Target, an HxlR-type helix-turn-helix domain protein from Actinomycetes: MAGACPSRAVLEHVTSKWGSLTLTALSSEPARFGELRRTIGGISEKMLSQTLKSLESDGLVDRRVQSTTPLHVDYALTPSGQTVAQAVRTLVLAVYDVMPEVLKVADSA

Starting antibody Fv: VH: QVQLVQSGAELKKPGASVKLSCKASGYTFTDYYISWVKQATGQGLEWIGEIDPEDGGTYYNEKFKGRATLTADKSTSTAYMELRSLRSEDSAVYFCARSHPLVGMQIWGTGTTVTVSS VL: DIQMTQSPSSLSASVGDRVTITCKASDHVGDFLAWYQQKPGQAPRLLISGADYLRTGVPSRFSGSGTGKDYTLTISSLQPEDFATYYCQQGYRLSVTFGGGTKVEIK

A model of the two together, with the target as the first chain:
């Protein structure tokens, strides 16, 4: 019997608080770890590292060595990552936009 | 309905402190940040800081760090801002707003006027 | 801190005019950019999230564009009710900054 669906795991990663913010932060341009940490704000080094590792394992983010003298490493969305980031960004914005109406329905129930 | 209800106007003397409240209703208080924004008469908007009600984590504008203290009470769904060592330039309307990094500040309180006069 | 330079500081325009307001960030802010409208005596109203997402209930004559450091709010056909001050805002948790505002006056 198969365990959890792989697509469900990826969906959970990309819609998580830190996953969605990381994908959004990378959607404009590649960034170094420190730049991402400053951009997202409030994310710990451990949490950002875990998030990037998760998204890298999903094939959505690449860790890239841009040069070795001096060492320059950044993170960038893969083509699949670009597709997912665009969709996730739109989903987050839409959900937050419609919440007042959703809450009105819940109050009426 | 989603609301942020702010405490009433305050009149203070220089050197005093003020503690403003912002009571949230109509949503899960711990799901969103609460930001505080200053607007002096005829001036623009100035962010003071924000709090994550989930764990009490705070982030401050450097200008207010050391004078402003943000707190939140989960049991009453109320955020607080205390501003110490008041000066005349602290006279302003102070807003609380429910915020999210990507969305912005979607829900605003009506503001609390603070007047600091010698 | 990321500074948001908003221009112009004020403008006058006629009903029906196309109005463009710009914000320039001192560093990359990506999609973490919002636009607000504020009328005298009121709290700001969120118009645009994520640089270009028009909020439900905001008239379609409003639009946002831009990425990276350069952002634009456009009102395609100015209406009398659009008299207000407009602000941009970058939304990163460690540092939140507003532009200086643009006062739009209707001739």
């Amino acid at each position: 019997m198969a365990g959890a669906c792989p697509s469900r795991a990826v969906l959970e990663h990309v819609t998580s608080k830190w996953g969605s913010l990381t994908l959004t932060a990378l959607s404009s341009e590649p960034a170094r770890f420190g730049e991402l940490r400053r951009t997202i704000g409030g994310i710990s080094e451990k949490m950002l590292s875990q998030t990037l590792k998760s998204l890298e394992s999903d094939g959505l983010v690449d860790r890239r060595v841009q040069s070795t003298t001096p060492l320059h490493v950044d993170y960038a969305l893969t083509p699949s990552g670009q597709t997912v980031a665009q969709a996730v960004r739109t989903l987050v914005l839409a959900v937050y936009d419609v919440m007042p109406e959703v809450l009105k329905v819940a109050d009426s129930a | 309905q989603v609301q942020l209800v702010q405490s009433g106007a305050e009149l203070k003397k220089p050197g005093a402190s003020v503690k403003l409240s912002c009571k949230a209703s109509g949503y899960t208080f711990t799901d969103y940040y609460i930001s505080w924004v200053k607007q002096a008469t005829g001036q623009g908007l100035e962010w003071i800081g924000e709090i994550d009600p989930e764990d009490g984590g705070t982030y401050y504008n450097e200008k207010f760090k050391g004078r402003a203290t943000l707190t939140a009470d989960k049991s009453t769904s109320t955020a607080y801002m205390e501003l110490r060592s008041l000066r005349s330039e602290d006279s302003a309307v102070y807003f609380c707003a429910r915020s999210h990094p990507l969305v912005g500040m979607q829900i605003w309180g009506t503001g609390t006027t603070v007047t600091v006069s010698s | 801190d990321i500074q948001m330079t908003q221009s112009p500081s004020s403008l006058s325009a006629s009903v029906g005019d196309r109005v463009t307001i710009t914000c320039k960030a001192s560093d990359h802010v990506g999609d973490f950019l919002a636009w607000y409208q504020q009328k005298p005596g009121q709290a700001p109203r969120l118009l645009i999230s994520g640089a270009d997402y028009l909020r439900t209930g905001v008239p379609s004559r409003f639009s946002g564009s831009g990425t990276g450091k350069d952002y634009t709010l456009t009102i395609s056909s100015l209406q009398p009710e659009d008299f207000a001050t407009y602000y941009c805002q970058q939304g990163y948790r460690l540092s939140v900054t507003f532009g200086g505002g643009t006062k739009v006056e209707i001739k």

The site was mostly helical. It included hydrophobic side chains (Leu21, Val92, Leu93, Tyr96), charged ones (Arg38, Arg89, Asp97) and loops at Ser28–Glu29 and Gly41–Gly42. Antibody residues carry the prefix H: (heavy) or L: (light) and are numbered sequentially along each chain; unprefixed residues belong to the target. Structures and effects on binding were all computed, not measured. Each mutant was made from, and compared with, the best design so far, called the reference.

The first mutant, H:H100I in CDR-H3, was predicted to leave binding about the same. Isoleucine lay against Tyr96 as histidine had, suggesting that this contact did not require an imidazole ring. Elsewhere, L:Arg93 gained a salt bridge with Glu35 and H:Tyr59 left Gly42. The starting design remained the reference.

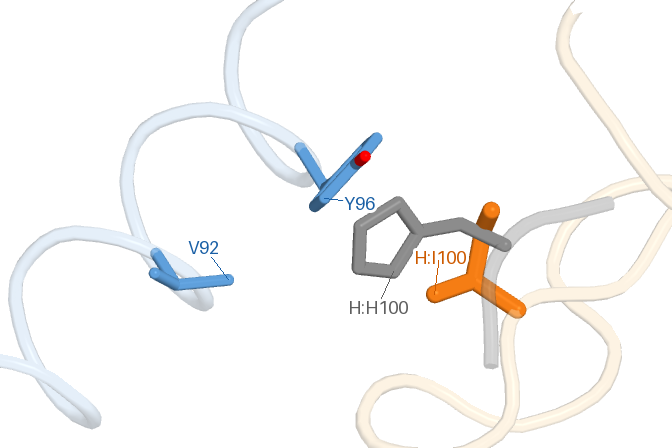
H:H100I beside Val92 and Tyr96, with the old side chain gray, the new one orange and target residues blue. Throughout, dashed lines are the polar contacts of just the one model drawn; the text follows the consensus of the predictions, so the two can differ.

Combining H:P101L with L:G50I was predicted to diminish binding. H:Pro101 had touched Leu21, and the backbone of L:Gly50 had hydrogen-bonded to Arg89, but the mutant could not be placed reliably on the target. Proline and glycine both shape loops, so either replacement may have disturbed one. Neither was kept.

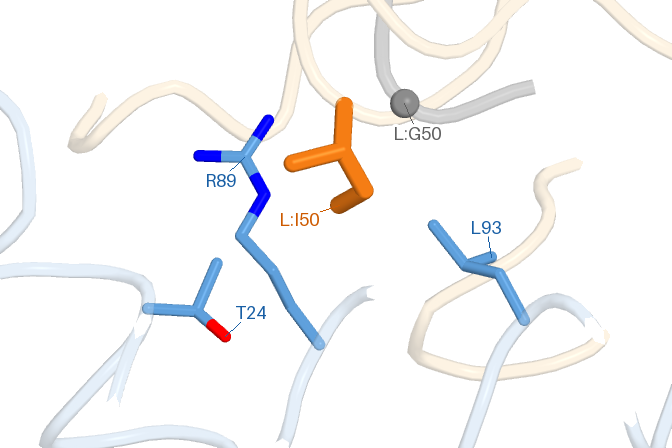
L:G50I with Thr24, Arg89 and Leu93.

The pair L:D31Y and L:R55N was predicted to boost binding. In CDR-L1, tyrosine gave up the aspartate's salt bridge to Arg89 but still lay against that residue, and also reached Ser27 and Ser28. In CDR-L2, asparagine kept contact with Asp97 without the arginine's salt bridge. Broader coverage by the ring may have outweighed the lost ion pairs, which are often worth little when exposed to water, although the two changes could not be credited separately. Both entered the reference.

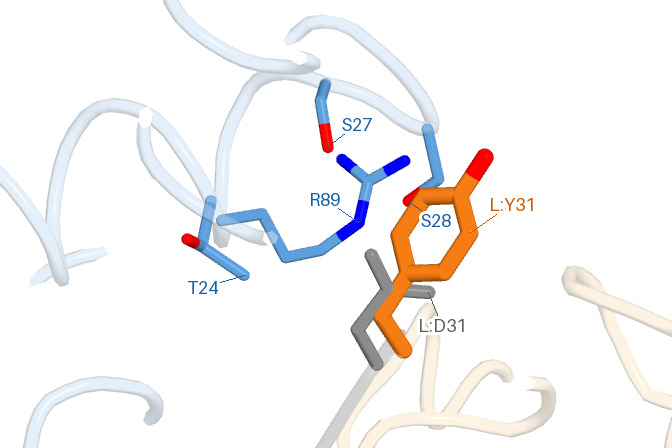
L:D31Y with Thr24, Ser27, Ser28 and Arg89.

For L:Y92R in CDR-L3, the prediction was a boost in binding. Tyrosine had touched and hydrogen-bonded to Thr39. Arginine retained a link to Thr39 through a backbone hydrogen bond and formed a salt bridge with Glu29, while H:Leu102 gained contact with Arg89. A long, positive side chain appeared to suit this position near an acidic loop residue, and the mutant became the reference.

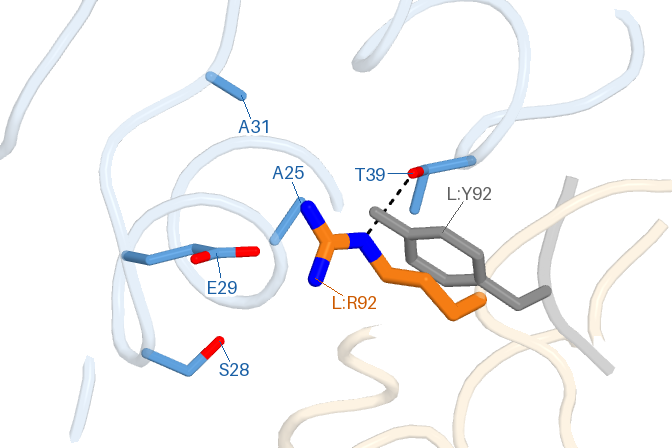
L:Y92R with Ala25, Ser28, Glu29, Ala31 and Thr39.

Together, H:E50Q and L:Y53V were predicted to diminish binding greatly. Neither side chain at H:50 touched the target consistently. L:Tyr53 in CDR-L2, by contrast, had covered Leu93, Ala94 and Asp97 and hydrogen-bonded to the last, whereas valine reached only Leu93. L:Asn55 also lost Asp97, and H:Val2 lost Pro100. The shortened side chain was the likelier cause, though an indirect effect of H:E50Q remained possible. The pair was discarded.

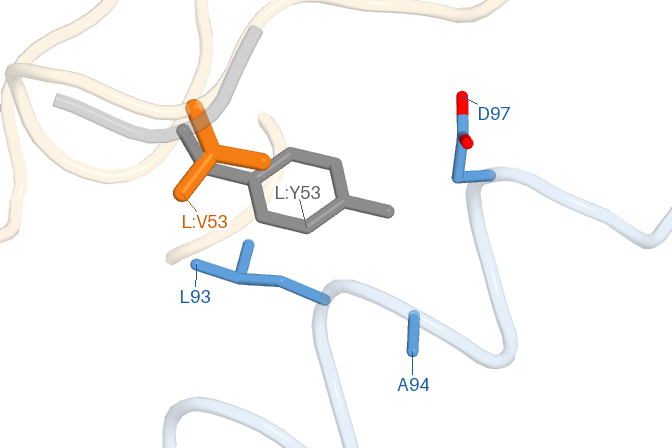
L:Y53V with Leu93, Ala94 and Asp97.

L:L94F was predicted to diminish binding. Leucine had only grazed Arg38, while phenylalanine rested against both Arg38 and Gly41. However, hydrogen bonds from H:Tyr33 to the Gly41 backbone and from the L:Arg92 backbone to Thr39 disappeared. The larger ring may have gained its contacts at its neighbours' expense, and leucine was retained.

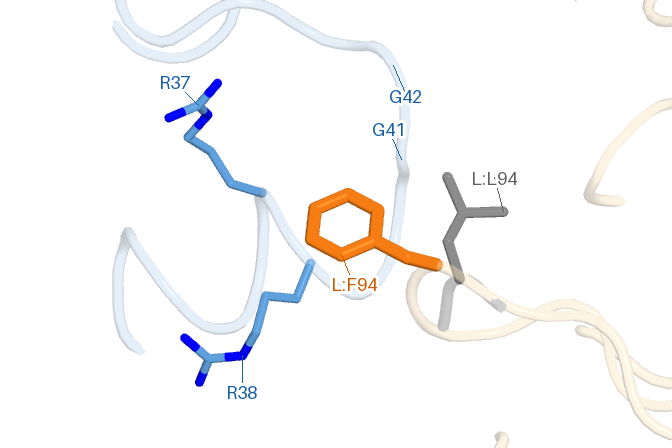
L:L94F with Arg37, Arg38, Gly41 and Gly42.

A large drop in binding was predicted for L:F32I combined with the reversion L:N55R. The ring of L:Phe32 in CDR-L1 had contacted Thr24, Ala25 and Thr39, but isoleucine found no lasting partner. The antibody shifted on the target, and H:Leu102 lost Arg89 and Leu93. Arginine restored the salt bridge to Asp97, yet neither this nor new hydrogen bonds elsewhere compensated. The ring had probably helped seat the antibody, although its removal was not tested alone. The reference stood.

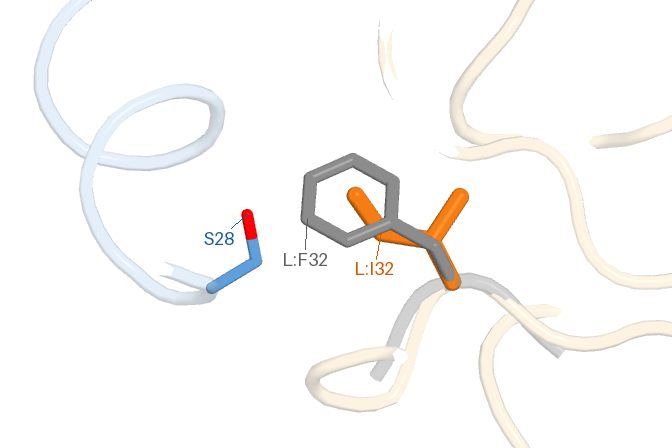
L:F32I near Ser28, with the old binder laid onto the new pose.

The change L:R93G was predicted to boost binding. In the reference, this CDR-L3 arginine lay close to the like-charged Arg38. Glycine removed that charge and formed a backbone-to-backbone hydrogen bond with Thr39, and H:Gln106 gained one to the Asp97 backbone. L:Arg92 lost its Glu29 salt bridge and its backbone bond to Thr39, though it stayed in contact with the threonine. Relief of repulsion and a closer main-chain approach plausibly explained the gain, and glycine was carried forward.

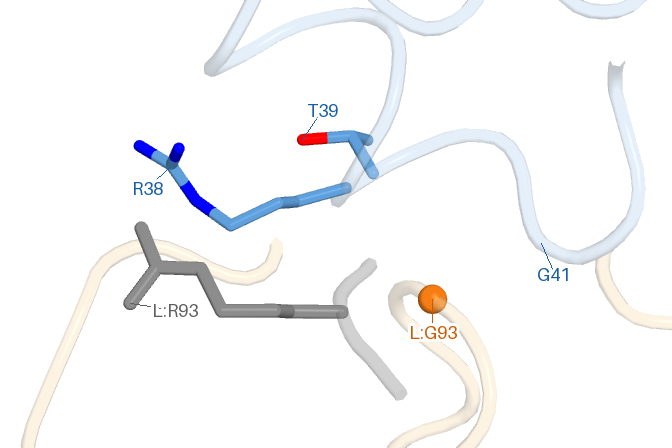
L:R93G with Arg38, Thr39 and Gly41.

With L:G30F, binding was predicted to diminish. Glycine had merely brushed Ser28, whereas phenylalanine reached Ala25, Ser28, Glu35 and Thr39. At the same time, neighbouring L:Phe32 exchanged Thr24 and Ala25 for Leu21, and H:Leu102 lost Arg89. The new ring seemed to displace a well-placed one, and the change was dropped.

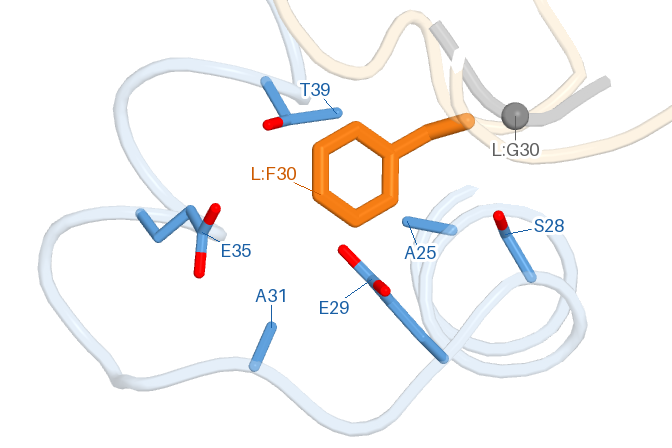
L:G30F with Ala25, Ser28, Glu29, Ala31, Glu35 and Thr39.

The mutant carrying H:L102I and L:F32L was predicted to diminish binding. In CDR-H3, isoleucine kept Thr24 and Leu93 but traded Arg89 for Thr39, while leucine at L:32 held Thr39 and lost Thr24 and Ala25. The binding position moved, bringing H:Tyr33 and H:Glu50 onto Arg38 and breaking hydrogen bonds from H:Gln106 and L:Arg92. Since all these side chains were hydrophobic, shape probably mattered at one or both positions. Neither change was adopted.

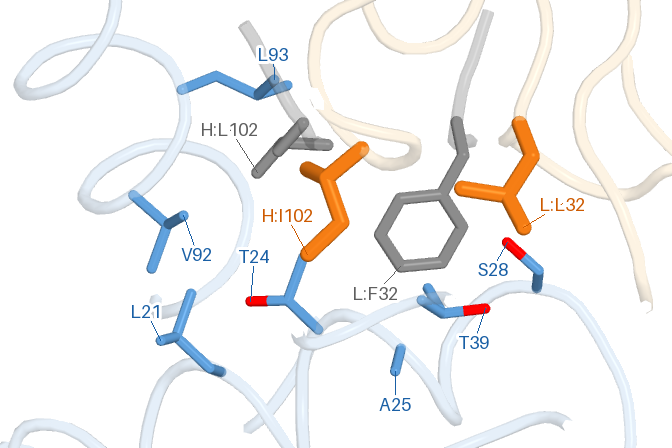
H:L102I and L:F32L with Leu21, Thr24, Ala25, Ser28, Thr39, Val92 and Leu93.

On its own, L:Y53F was predicted to diminish binding. Phenylalanine covered Leu93, Ala94 and Asp97 just as tyrosine had, and only the hydrogen bond to Asp97 was lost. This pointed to a contribution from the hydroxyl, a good donor for a carboxylate, beyond that of the ring. Tyrosine stayed.

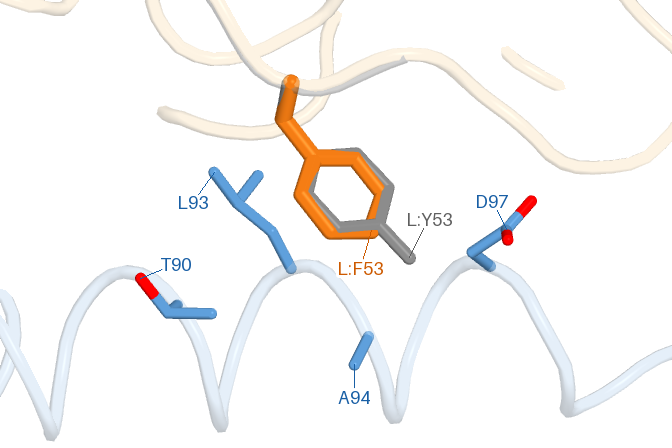
L:Y53F with Thr90, Leu93, Ala94 and Asp97.

H:G26F together with L:Y31R was predicted to diminish binding sharply. Position H:26 in CDR-H1 remained peripheral, with glycine skimming Leu103 and phenylalanine skimming Leu103 and Asp107. At L:31, arginine exchanged the tyrosine's Ser27 contact for Thr24 and placed a positive charge beside Arg89. Repulsion was a plausible cause, despite a regained salt bridge from L:Asp52 to Arg89, but replacing the glycine may also have strained its loop. Both changes were set aside.

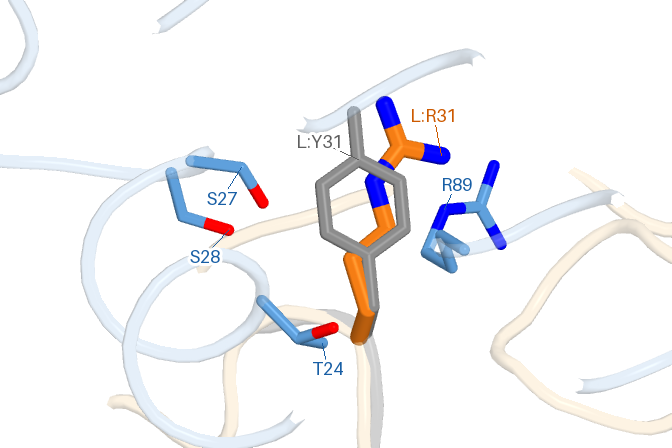
L:Y31R with Thr24, Ser27, Ser28 and Arg89.

Diminished binding was predicted for H:V103W in CDR-H3. Valine had touched only Tyr96, and tryptophan added Leu93 and Asp97. Although H:His100 gained a hydrogen bond to Tyr96, H:Gln106 lost its bond to that residue's backbone and H:Leu102 lost Arg89. The indole was perhaps too bulky for the loop to keep its fit, and valine remained in the reference.

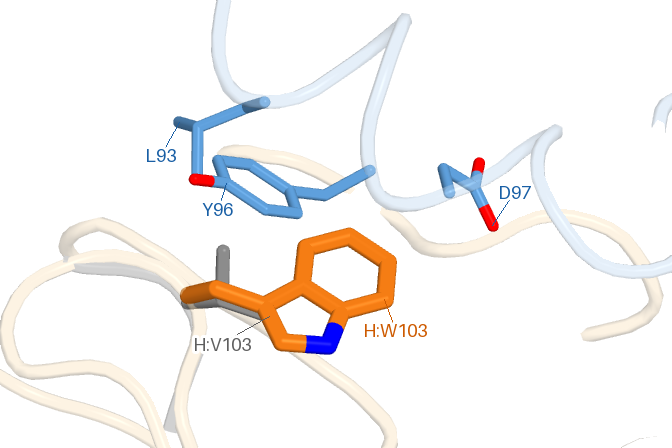
H:V103W with Leu93, Tyr96 and Asp97.

The reversion L:R92Y was predicted to diminish binding. Both residues touched and hydrogen-bonded to Thr39, so the contacts did not explain the difference. Because the reference had already lost the Glu29 salt bridge, that bond could not be the whole reason for preferring arginine, which was retained.

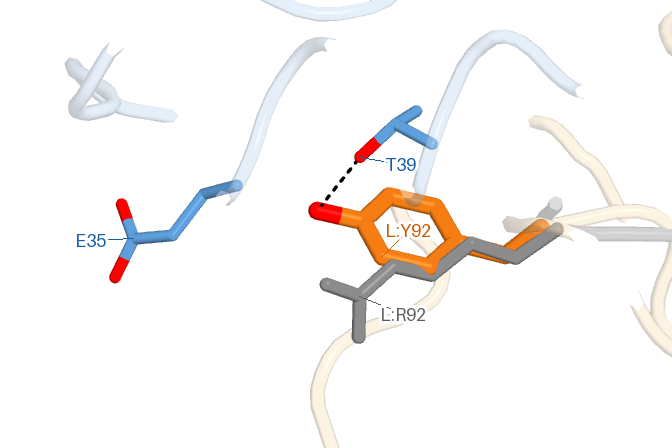
L:R92Y with Glu35 and Thr39.

Pairing L:Y53F with L:G93K was predicted to diminish binding greatly. Phenylalanine again lacked the hydrogen bond to Asp97, and lysine replaced the glycine's main-chain bond to Thr39 with a positive charge near Arg38. H:Gln106 and L:Asn55 also lost Asp97. The drop exceeded that for L:Y53F alone, implying an added cost from lysine, consistent with the earlier result for arginine at this position. The reference was unchanged.

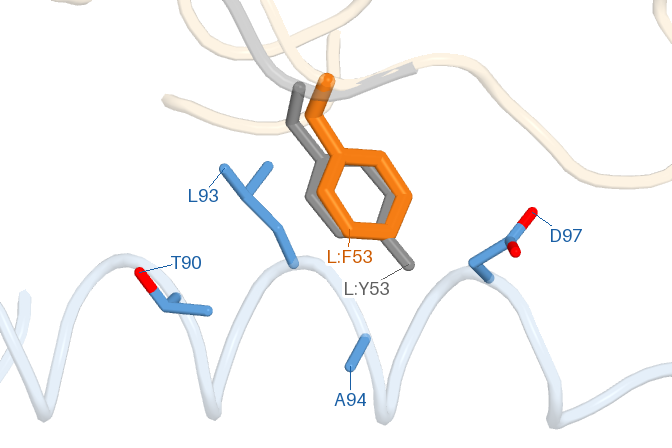
L:Y53F with Thr90, Leu93, Ala94 and Asp97.

The best design overall was thus the reference established by L:R93G, which also carried L:D31Y, L:R55N and L:Y92R. It was predicted to bind far better than the starting antibody, with a confidently modelled interface.

Final sequence: VH: QVQLVQSGAELKKPGASVKLSCKASGYTFTDYYISWVKQATGQGLEWIGEIDPEDGGTYYNEKFKGRATLTADKSTSTAYMELRSLRSEDSAVYFCARSHPLVGMQIWGTGTTVTVSS VL: DIQMTQSPSSLSASVGDRVTITCKASDHVGYFLAWYQQKPGQAPRLLISGADYLNTGVPSRFSGSGTGKDYTLTISSLQPEDFATYYCQQGRGLSVTFGGGTKVEIK

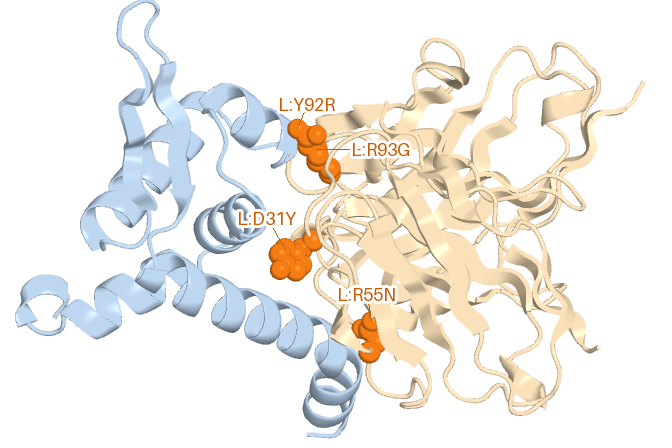
The final complex, with the target pale blue, the antibody pale orange and side chains differing from the start shown as orange spheres.

Taken together, the predictions favored a binder that covered the helical surface from Arg89 to Asp97 while also holding Thr24, Ala25 and Thr39. On the first surface they favored tyrosine at L:53, supplying both a ring over Leu93 and Ala94 and a hydroxyl for Asp97. Around it, L:Thr56 and H:Gln106 provided hydrogen bonds, H:Leu102 spanned Thr24, Arg89 and Leu93, and a compact valine at H:103 met Tyr96, while H:100 accepted histidine or isoleucine. Phenylalanine at L:32, tyrosine at L:31 and asparagine at L:55 were also preferred, although that evidence came from paired changes. Near Thr39, the favored combination was arginine at L:92 and glycine at L:93.

The predictions disfavored positive charge at L:93 beside Arg38, and probably at L:31 beside Arg89. They also went against shrinking the rings at L:32 and L:53, and against adding bulky aromatics at L:30, L:94 or H:103, where new contacts came with the loss of established ones.